# Substitutions at the interface between a nanobody and RsfS

The target is ribosomal silencing factor RsfS from Nitrospirales: MNPRSKALEAAQAAIETKARDIVIFEVGELTTIADYMVICSAQSHRQVQAVMRHVENRLKNLKTLPQSIEGTEAAVWILMDYGDIMVHIFTNDIREYYGLDSVWGDAPSQVFENEPSTMAAGRTMG

The starting binder is a nanobody, numbered sequentially along its chain: QVQLVESGGGLVQPGGRLRLSCAASGFVSLILVVQWYRQSPGTERELVAAIRAHDDATDYGDSVKGRFTISRDNAKTTVYLEMNSLKPEDTATYYCSATLLPKEYWGRGTQVTVSS

A model of the two together, with the target as the first chain:
Amino acid sequence: MNPRSKALEAAQAAIETKARDIVIFEVGELTTIADYMVICSAQSHRQVQAVMRHVENRLKNLKTLPQSIEGTEAAVWILMDYGDIMVHIFTNDIREYYGLDSVWGDAPSQVFENEPSTMAAGRTMG
Amino acid sequence: QVQLVESGGGLVQPGGRLRLSCAASGFVSLILVVQWYRQSPGTERELVAAIRAHDDATDYGDSVKGRFTISRDNAKTTVYLEMNSLKPEDTATYYCSATLLPKEYWGRGTQVTVSS
């Protein structure tokens, strides 16, 4: 699976676990570390871990395994290193503190929203 | 990769001043935060000062506030720690660290000794 497709699948997994502020930066022209950076936020350390697990499972089902996963104990900033892409999952305050998005401000980027709502989640309050 | 080299340590009298330098090489444009830590024998490393790359915001440990200043040069390859009004309690090995990704890189340290 090519790097762009890996990044898109990771972003989709983040959408499905309700991560916020999901962005893919195309960084291959700026650094040798990776071709794409996927960055997203979660509301708590437990949600950070849930996003990480869903990304891992989704990519594993596509025969793609990470080289390493860092930061899982504190779960305020998890890095999933796939070599050609990197997935960063932050709590909101930690993302703001480090300002990683600003580092890639000149790179082409694509912003993602949560999965479009469906009527299946409708409010039948009776 | 990033390599960090500290310099500027030495022996100084109480009330004196020193300027430490931390020279960074390698992927320096990816550095998010540079920090100074210090450690005396038998203690844990203590955060002394930090500077954030994206806005140059600084933070200081309580024991050094008002006496130490962290800054960096225009090329953003060297970070400084200006140490004023030095006390014997400031005697320690001072380490520079840099955060790239959720990984920290460390220098080897430079010794500061404050003694009459």
């Amino acid at each position: 699976m090519n790097p762009r497709s890996k990044a898109l699948e990771a972003a989709q997994a983040a959408i499905e676990t309700k991560a916020r502020d999901i962005v893919i930066f195309e960084v291959g022209e700026l650094t040798t570390i990776a071709d794409y950076m996927v960055i997203c936020s979660a509301q708590s350390h437990r949600q950070v871990q849930a996003v990480m697990r869903h990304v891992e499972n989704r990519l594993k089902n596509l025969k793609t395994l990470p080289q390493s996963i860092e930061g899982t104990e504190a779960a305020v900033w998890i890095l999933m290193d796939y070599g050609d892409i990197m997935v960063h999952i932050f709590t909101n305050d930690i993302r703001e503190y480090y300002g990683l998005d600003s580092v890639w401000g000149d790179a082409p980027s694509q912003v993602f929203e949560n999965e479009p709502s469906t009527m299946a989640a409708g409010r039948t309050m009776g | 990769q990033v390599q960090l080299v500290e310099s500027g340590g030495g022996l100084v009298q109480p009330g004196g001043r020193l300027r430490l330098s931390c020279a960074a090489s390698g992927f320096v444009s990816l550095i998010l935060v540079v920090q100074w830590y210090r450690q005396s024998p038998g203690t844990e490393r203590e955060l002394v000062a930090a500077i954030r790359a994206h806005d140059d915001a600084t933070d200081y440990g309580d024991s050094v506030k008002g006496r130490f200043t962290i800054s960096r040069d225009n090329a953003k390859t060297t970070v400084y720690l200006e140490m004023n009004s030095l006390k014997p309690e400031d005697t320690a090995t001072y380490y520079c660290s840099a955060t790239l990704l959720p990984k920290e890189y460390w220098g080897r340290g430079t010794q500061v000794t404050v003694s009459s």

Structures and binding outcomes alike are computational predictions, not measurements.

## CDR1 and CDR3 around target W77

L32→D in the binder's CDR1 is predicted to be deleterious. The leucine rests against target W77, Y98 and L100, whereas the aspartate design has no reliably modelled binding mode. A short, charged side chain probably pays for losing water among these largely nonpolar residues. The starting design remains the parent sequence.

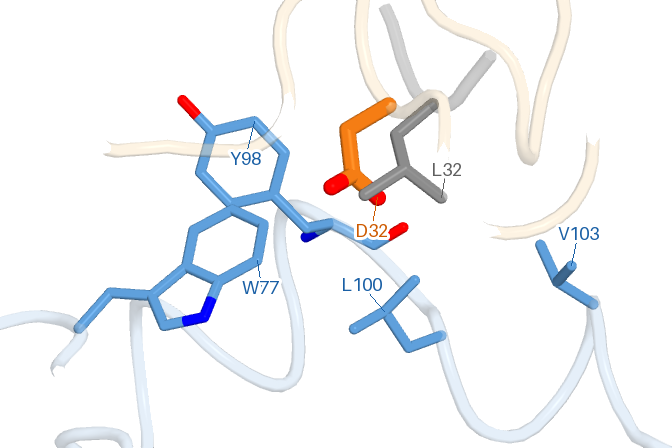
Binder L32→D near target W77, Y98, L100 and V103, with the old side chain gray, the new one orange and target residues blue. Throughout, dashed lines are the polar contacts of just the one model drawn; a bond that most other predictions lack is treated as absent in the text.

Predicted affinity falls with L32→F. Phenylalanine is hydrophobic, yet leucine's packing against target W77, Y98 and L100 gives way to an uncertain complex. Hydrophobicity alone appears insufficient, perhaps because a rigid ring fits poorly here.

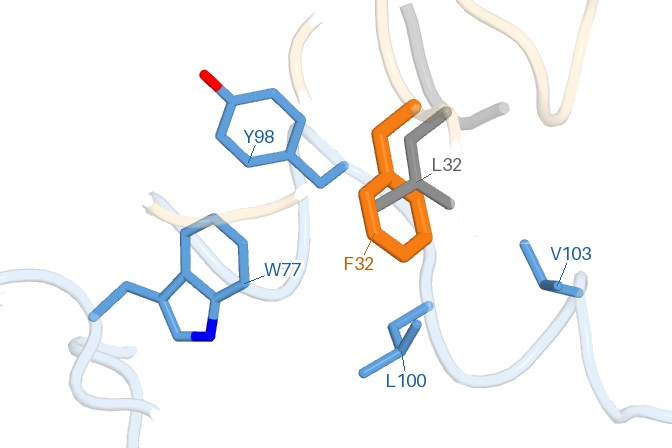
Binder L32→F beside target W77, Y98, L100 and V103.

T99→N, in CDR3, is predicted to weaken binding. Threonine contacts target W77 and Y98, while the asparagine design cannot be placed with confidence. Trading a branched, methyl-bearing side chain for a more polar amide may suit these aromatic neighbours poorly.

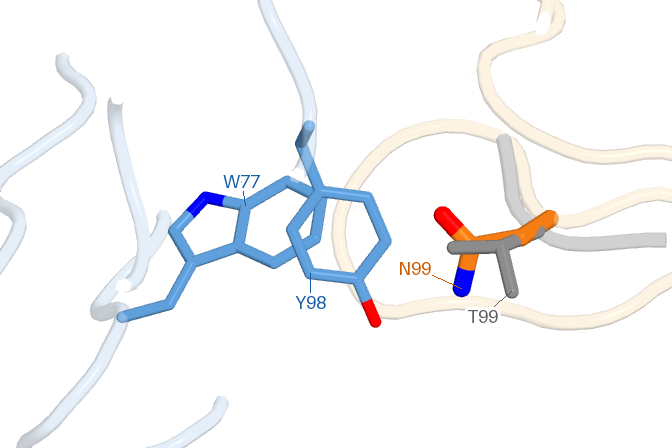
Binder T99→N with target W77 and Y98.

The CDR3 substitution P102→E lowers predicted affinity. Proline lies against the target's strand residues W77 and L79, and no dependable arrangement emerges with glutamate. A charge on this nonpolar patch is a plausible cause.

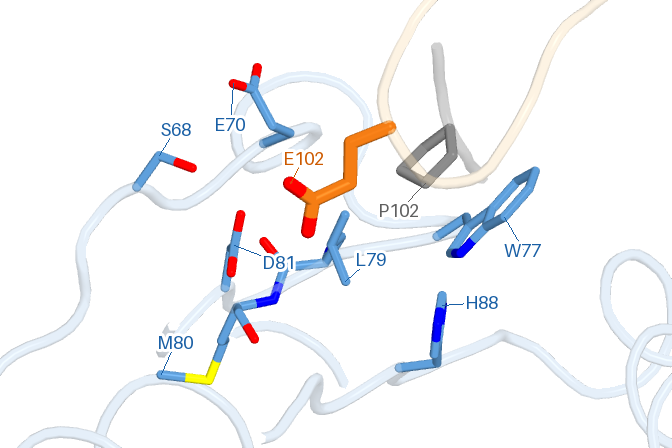
Binder P102→E, overlaid on the parent's pose, near target E70, W77, L79 and H88.

With L32→Y, binding is predicted to weaken. The model no longer settles on a complex, so it cannot show what replaces leucine's contacts with target W77, Y98 and L100. As with phenylalanine, aromatic bulk may be the difficulty.

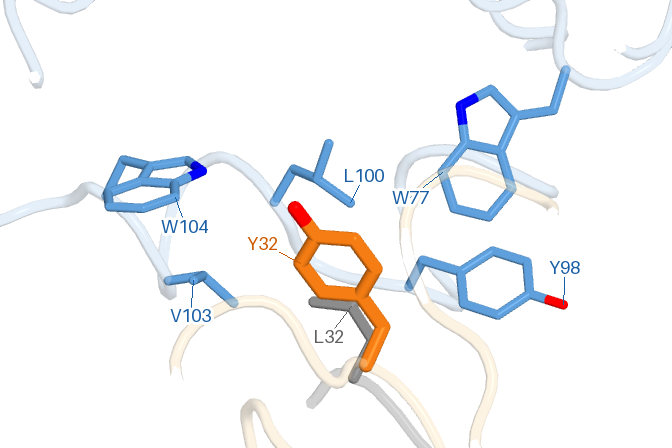
Binder L32→Y among target W77, Y98, L100, V103 and W104.

## CDR2 against target Y97

R52→L, in CDR2, is predicted to be deleterious. Arginine both leans on the target's helical residue Y97 and hydrogen-bonds to its backbone. A leucine side chain is shorter and cannot donate that bond, but the design's position is too uncertain to show which difference matters.

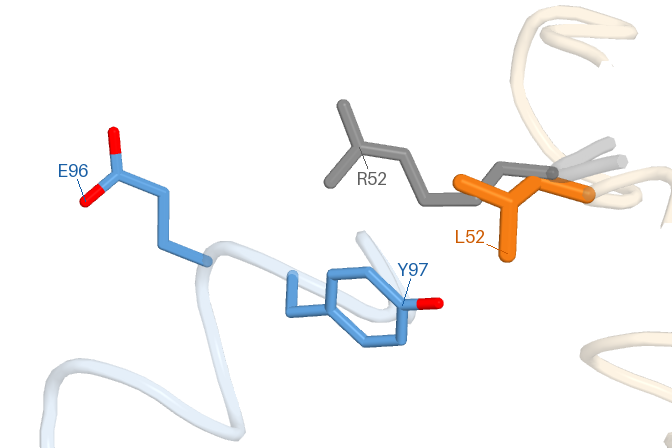
Binder R52→L next to target E96 and Y97.

Predicted affinity drops with R52→Y. Although tyrosine can both pack and hydrogen-bond, no trustworthy pose replaces the one in which arginine engages target Y97. The ring may lack arginine's flexible reach. The parent sequence is still the starting design.

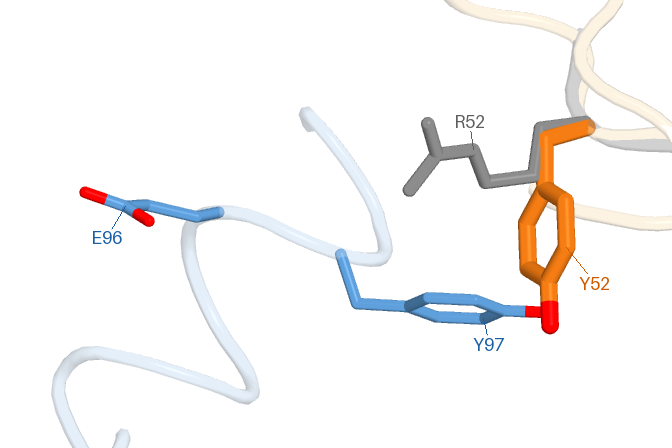
Binder R52→Y, superimposed on the parent's pose, with target E96 and Y97.

## The target's strands and neighbouring helical residues

P102→V is predicted to strengthen binding, and this design becomes the parent sequence. Valine keeps proline's contacts with target W77 and L79 and adds one with E70. Elsewhere, binder L101 gains contact with target I33, while binder R52 loses its hydrogen bond to the backbone of target Y97. A branched hydrophobic residue may cover the strand surface better, and removing proline may also let the loop adjust.

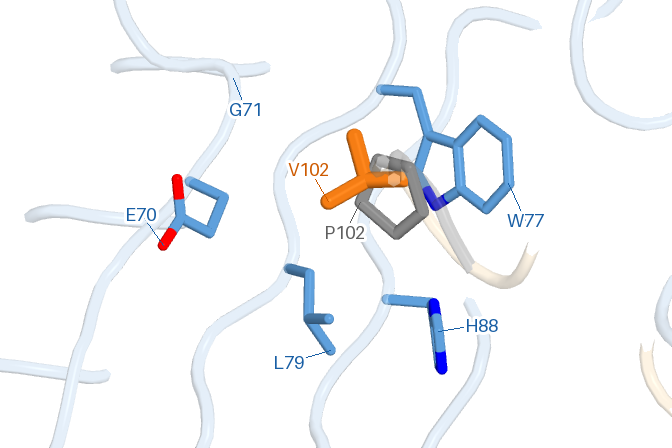
Binder P102→V near target E70, G71, W77, L79 and H88.

Against this new parent, L32→I is predicted to be strongly deleterious. Leucine's fit against target W77, Y98 and L100 is replaced by an unresolved binding mode. Because the two residues are isomers, the result suggests that the position of the branch matters, beyond size and hydrophobicity.

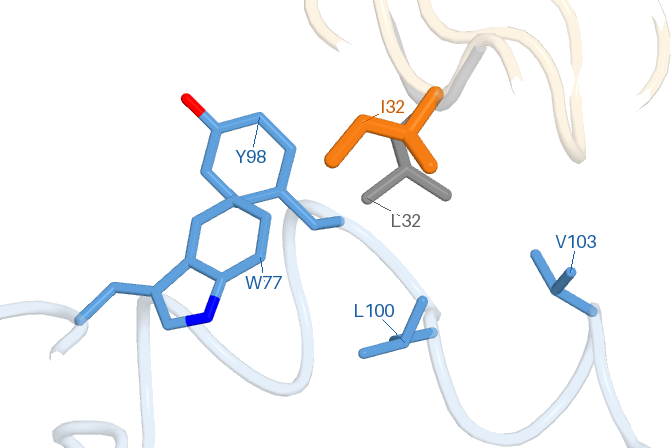
Binder L32→I beside target W77, Y98, L100 and V103.

Predicted affinity falls sharply with L32→P. No convincing complex is modelled once the leucine touching target W77, Y98 and L100 is gone. Proline reaches less far and constrains the backbone, either of which could disturb CDR1 packing.

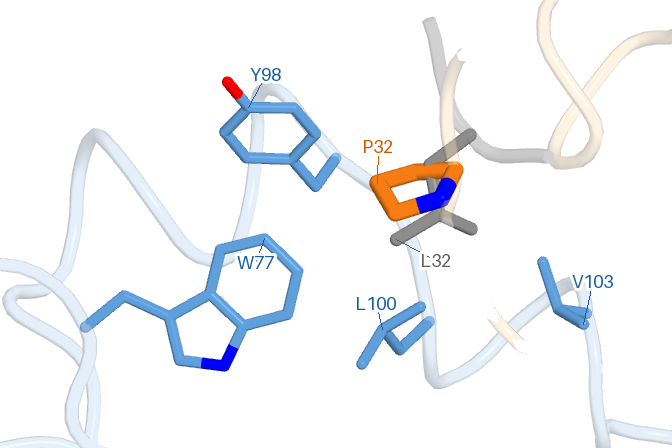
Binder L32→P with target W77, Y98, L100 and V103.

R52→F is predicted to weaken binding greatly. In this parent, arginine touches target Y97 without the backbone hydrogen bond, yet phenylalanine still leaves the binder's placement in doubt. Arginine therefore seems to offer more than that bond, possibly through its length or charge.

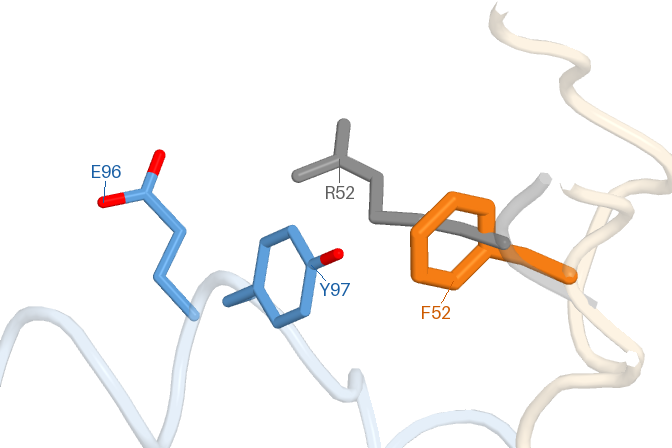
Binder R52→F alongside target E96 and Y97.

## The target's T31–I33 loop and strand surface

S29→E, in CDR1, is predicted to be beneficial and joins V102 in the parent sequence. Serine has no consistent partner on the target, whereas glutamate touches and hydrogen-bonds to the target's loop residue T31. The longer side chain plausibly bridges a gap that serine cannot. Binder L101 also picks up a contact with target L79, one seen in the starting design.

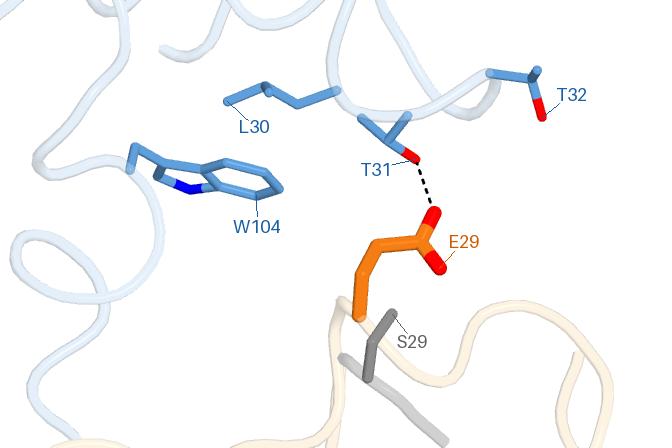
Binder S29→E near target L30, T31, T32 and W104.

Predicted affinity rises with V102→I, which is carried forward. Isoleucine meets the same target residues as valine, E70, W77 and L79, and its extra carbon may fill the space more fully. Binder H54 gains a hydrogen bond to the backbone of target E96. Meanwhile, binder E29 loses both its bond and its packing with target T31, and binder L101 loses target I33. The benefit may thus involve a wider adjustment of the interface.

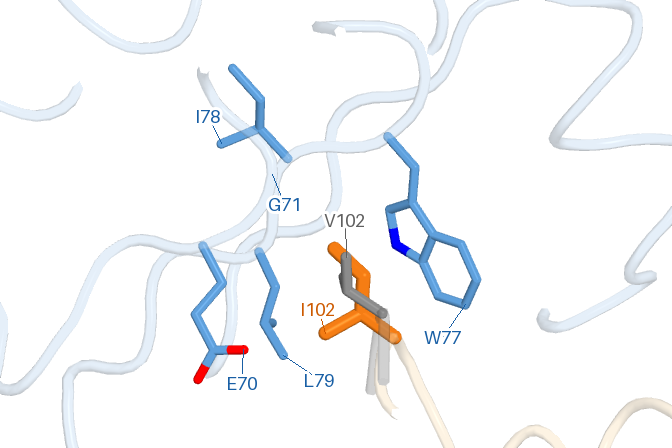
Binder V102→I with target E70, G71, W77, I78 and L79.

F27→H, in CDR1, is predicted to be roughly neutral. Phenylalanine only grazes target T32, while histidine rests on target I33, which binder L101 also touches again. These added contacts bring no clear predicted gain, so the parent sequence keeps F27.

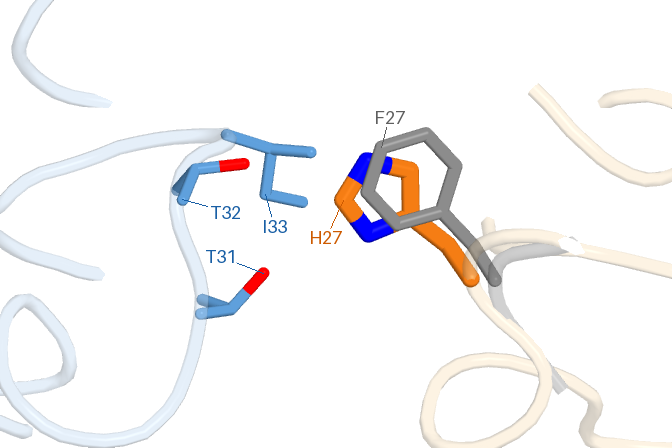
Binder F27→H beside target T31, T32 and I33.

## CDR2 and CDR1 at target Y97 and Y98

R52→L, now made in the parent carrying E29 and I102, is predicted to weaken binding. Leucine preserves arginine's contact with target Y97, but binder V33 loses its own contact with that tyrosine, and binder H54 loses its hydrogen bond to the backbone of target E96. Arginine may help position its neighbours, and it is retained.

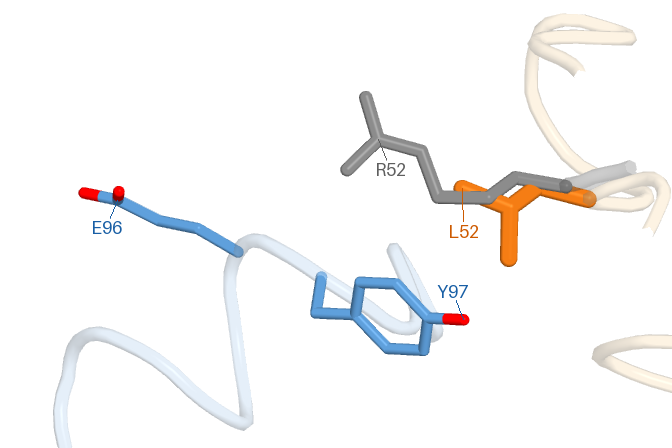
Binder R52→L with target E96 and Y97.

L32→K causes a large fall in predicted affinity and is not adopted. Leucine sits against target W77, Y98 and L100, whereas the lysine design finds no well-defined pose. Its charge and long, unbranched shape both seem ill suited to a site that also disfavours the other replacements tried.

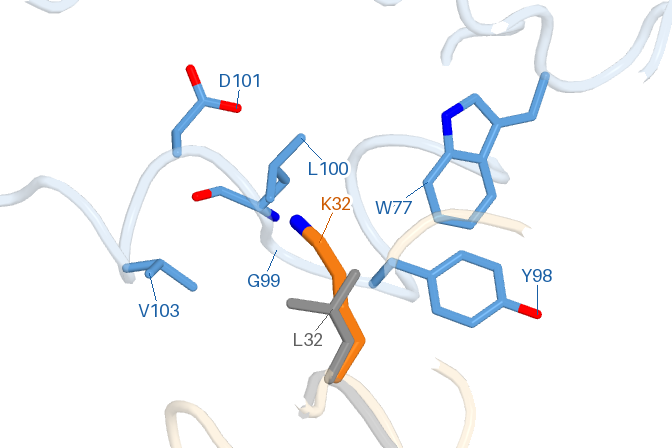
Binder L32→K, placed on the parent's pose, near target W77, Y98, L100 and V103.

## The interface as a whole

The best design combines S29→E + P102→I. It has a confidently modelled interface and is predicted to bind far better than the starting design.

Its sequence is: QVQLVESGGGLVQPGGRLRLSCAASGFVELILVVQWYRQSPGTERELVAAIRAHDDATDYGDSVKGRFTISRDNAKTTVYLEMNSLKPEDTATYYCSATLLIKEYWGRGTQVTVSS

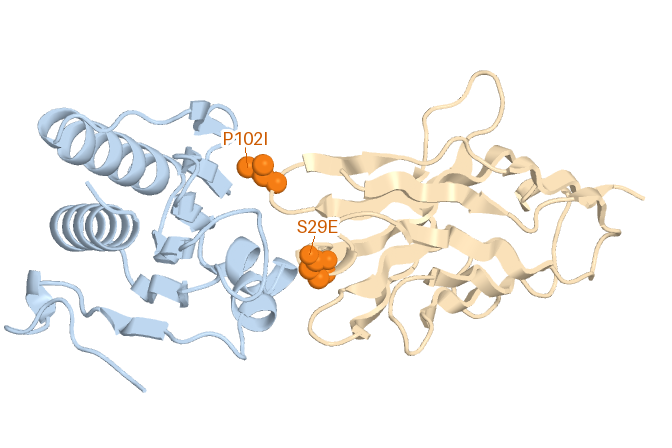
The whole final complex, with the target pale blue, the binder pale orange and side chains that differ from the start as orange spheres.

The predictions favour a binder that covers the target's W77, L79, Y98 and L100 with well-shaped, mostly nonpolar side chains. At binder position 32, leucine is preferred over every alternative tried. Position 102 favours a branched aliphatic residue, with isoleucine ahead of valine and valine ahead of proline. Threonine is preferred to asparagine at position 99, against target Y98, and arginine to leucine or the aromatic residues tried at position 52, against target Y97. Glutamate is favoured over serine at position 29, although its contact with target T31 does not persist in the final model.

Other modelled contacts come from positions that are never varied, so their preferences remain untested. Binder L30 meets target I33 and W104, binder V33 meets target Y97 and Y98, and binder L101 meets target L79 and M86. Binder H54 touches target G99 and hydrogen-bonds to the backbone of target E96 and Y97, while binder K103 forms a salt bridge with target E70.

On the binder, the predictions argue against charged residues, aromatic rings, proline or even isoleucine at position 32, against glutamate at 102, and against exchanging R52 for a hydrophobic side chain.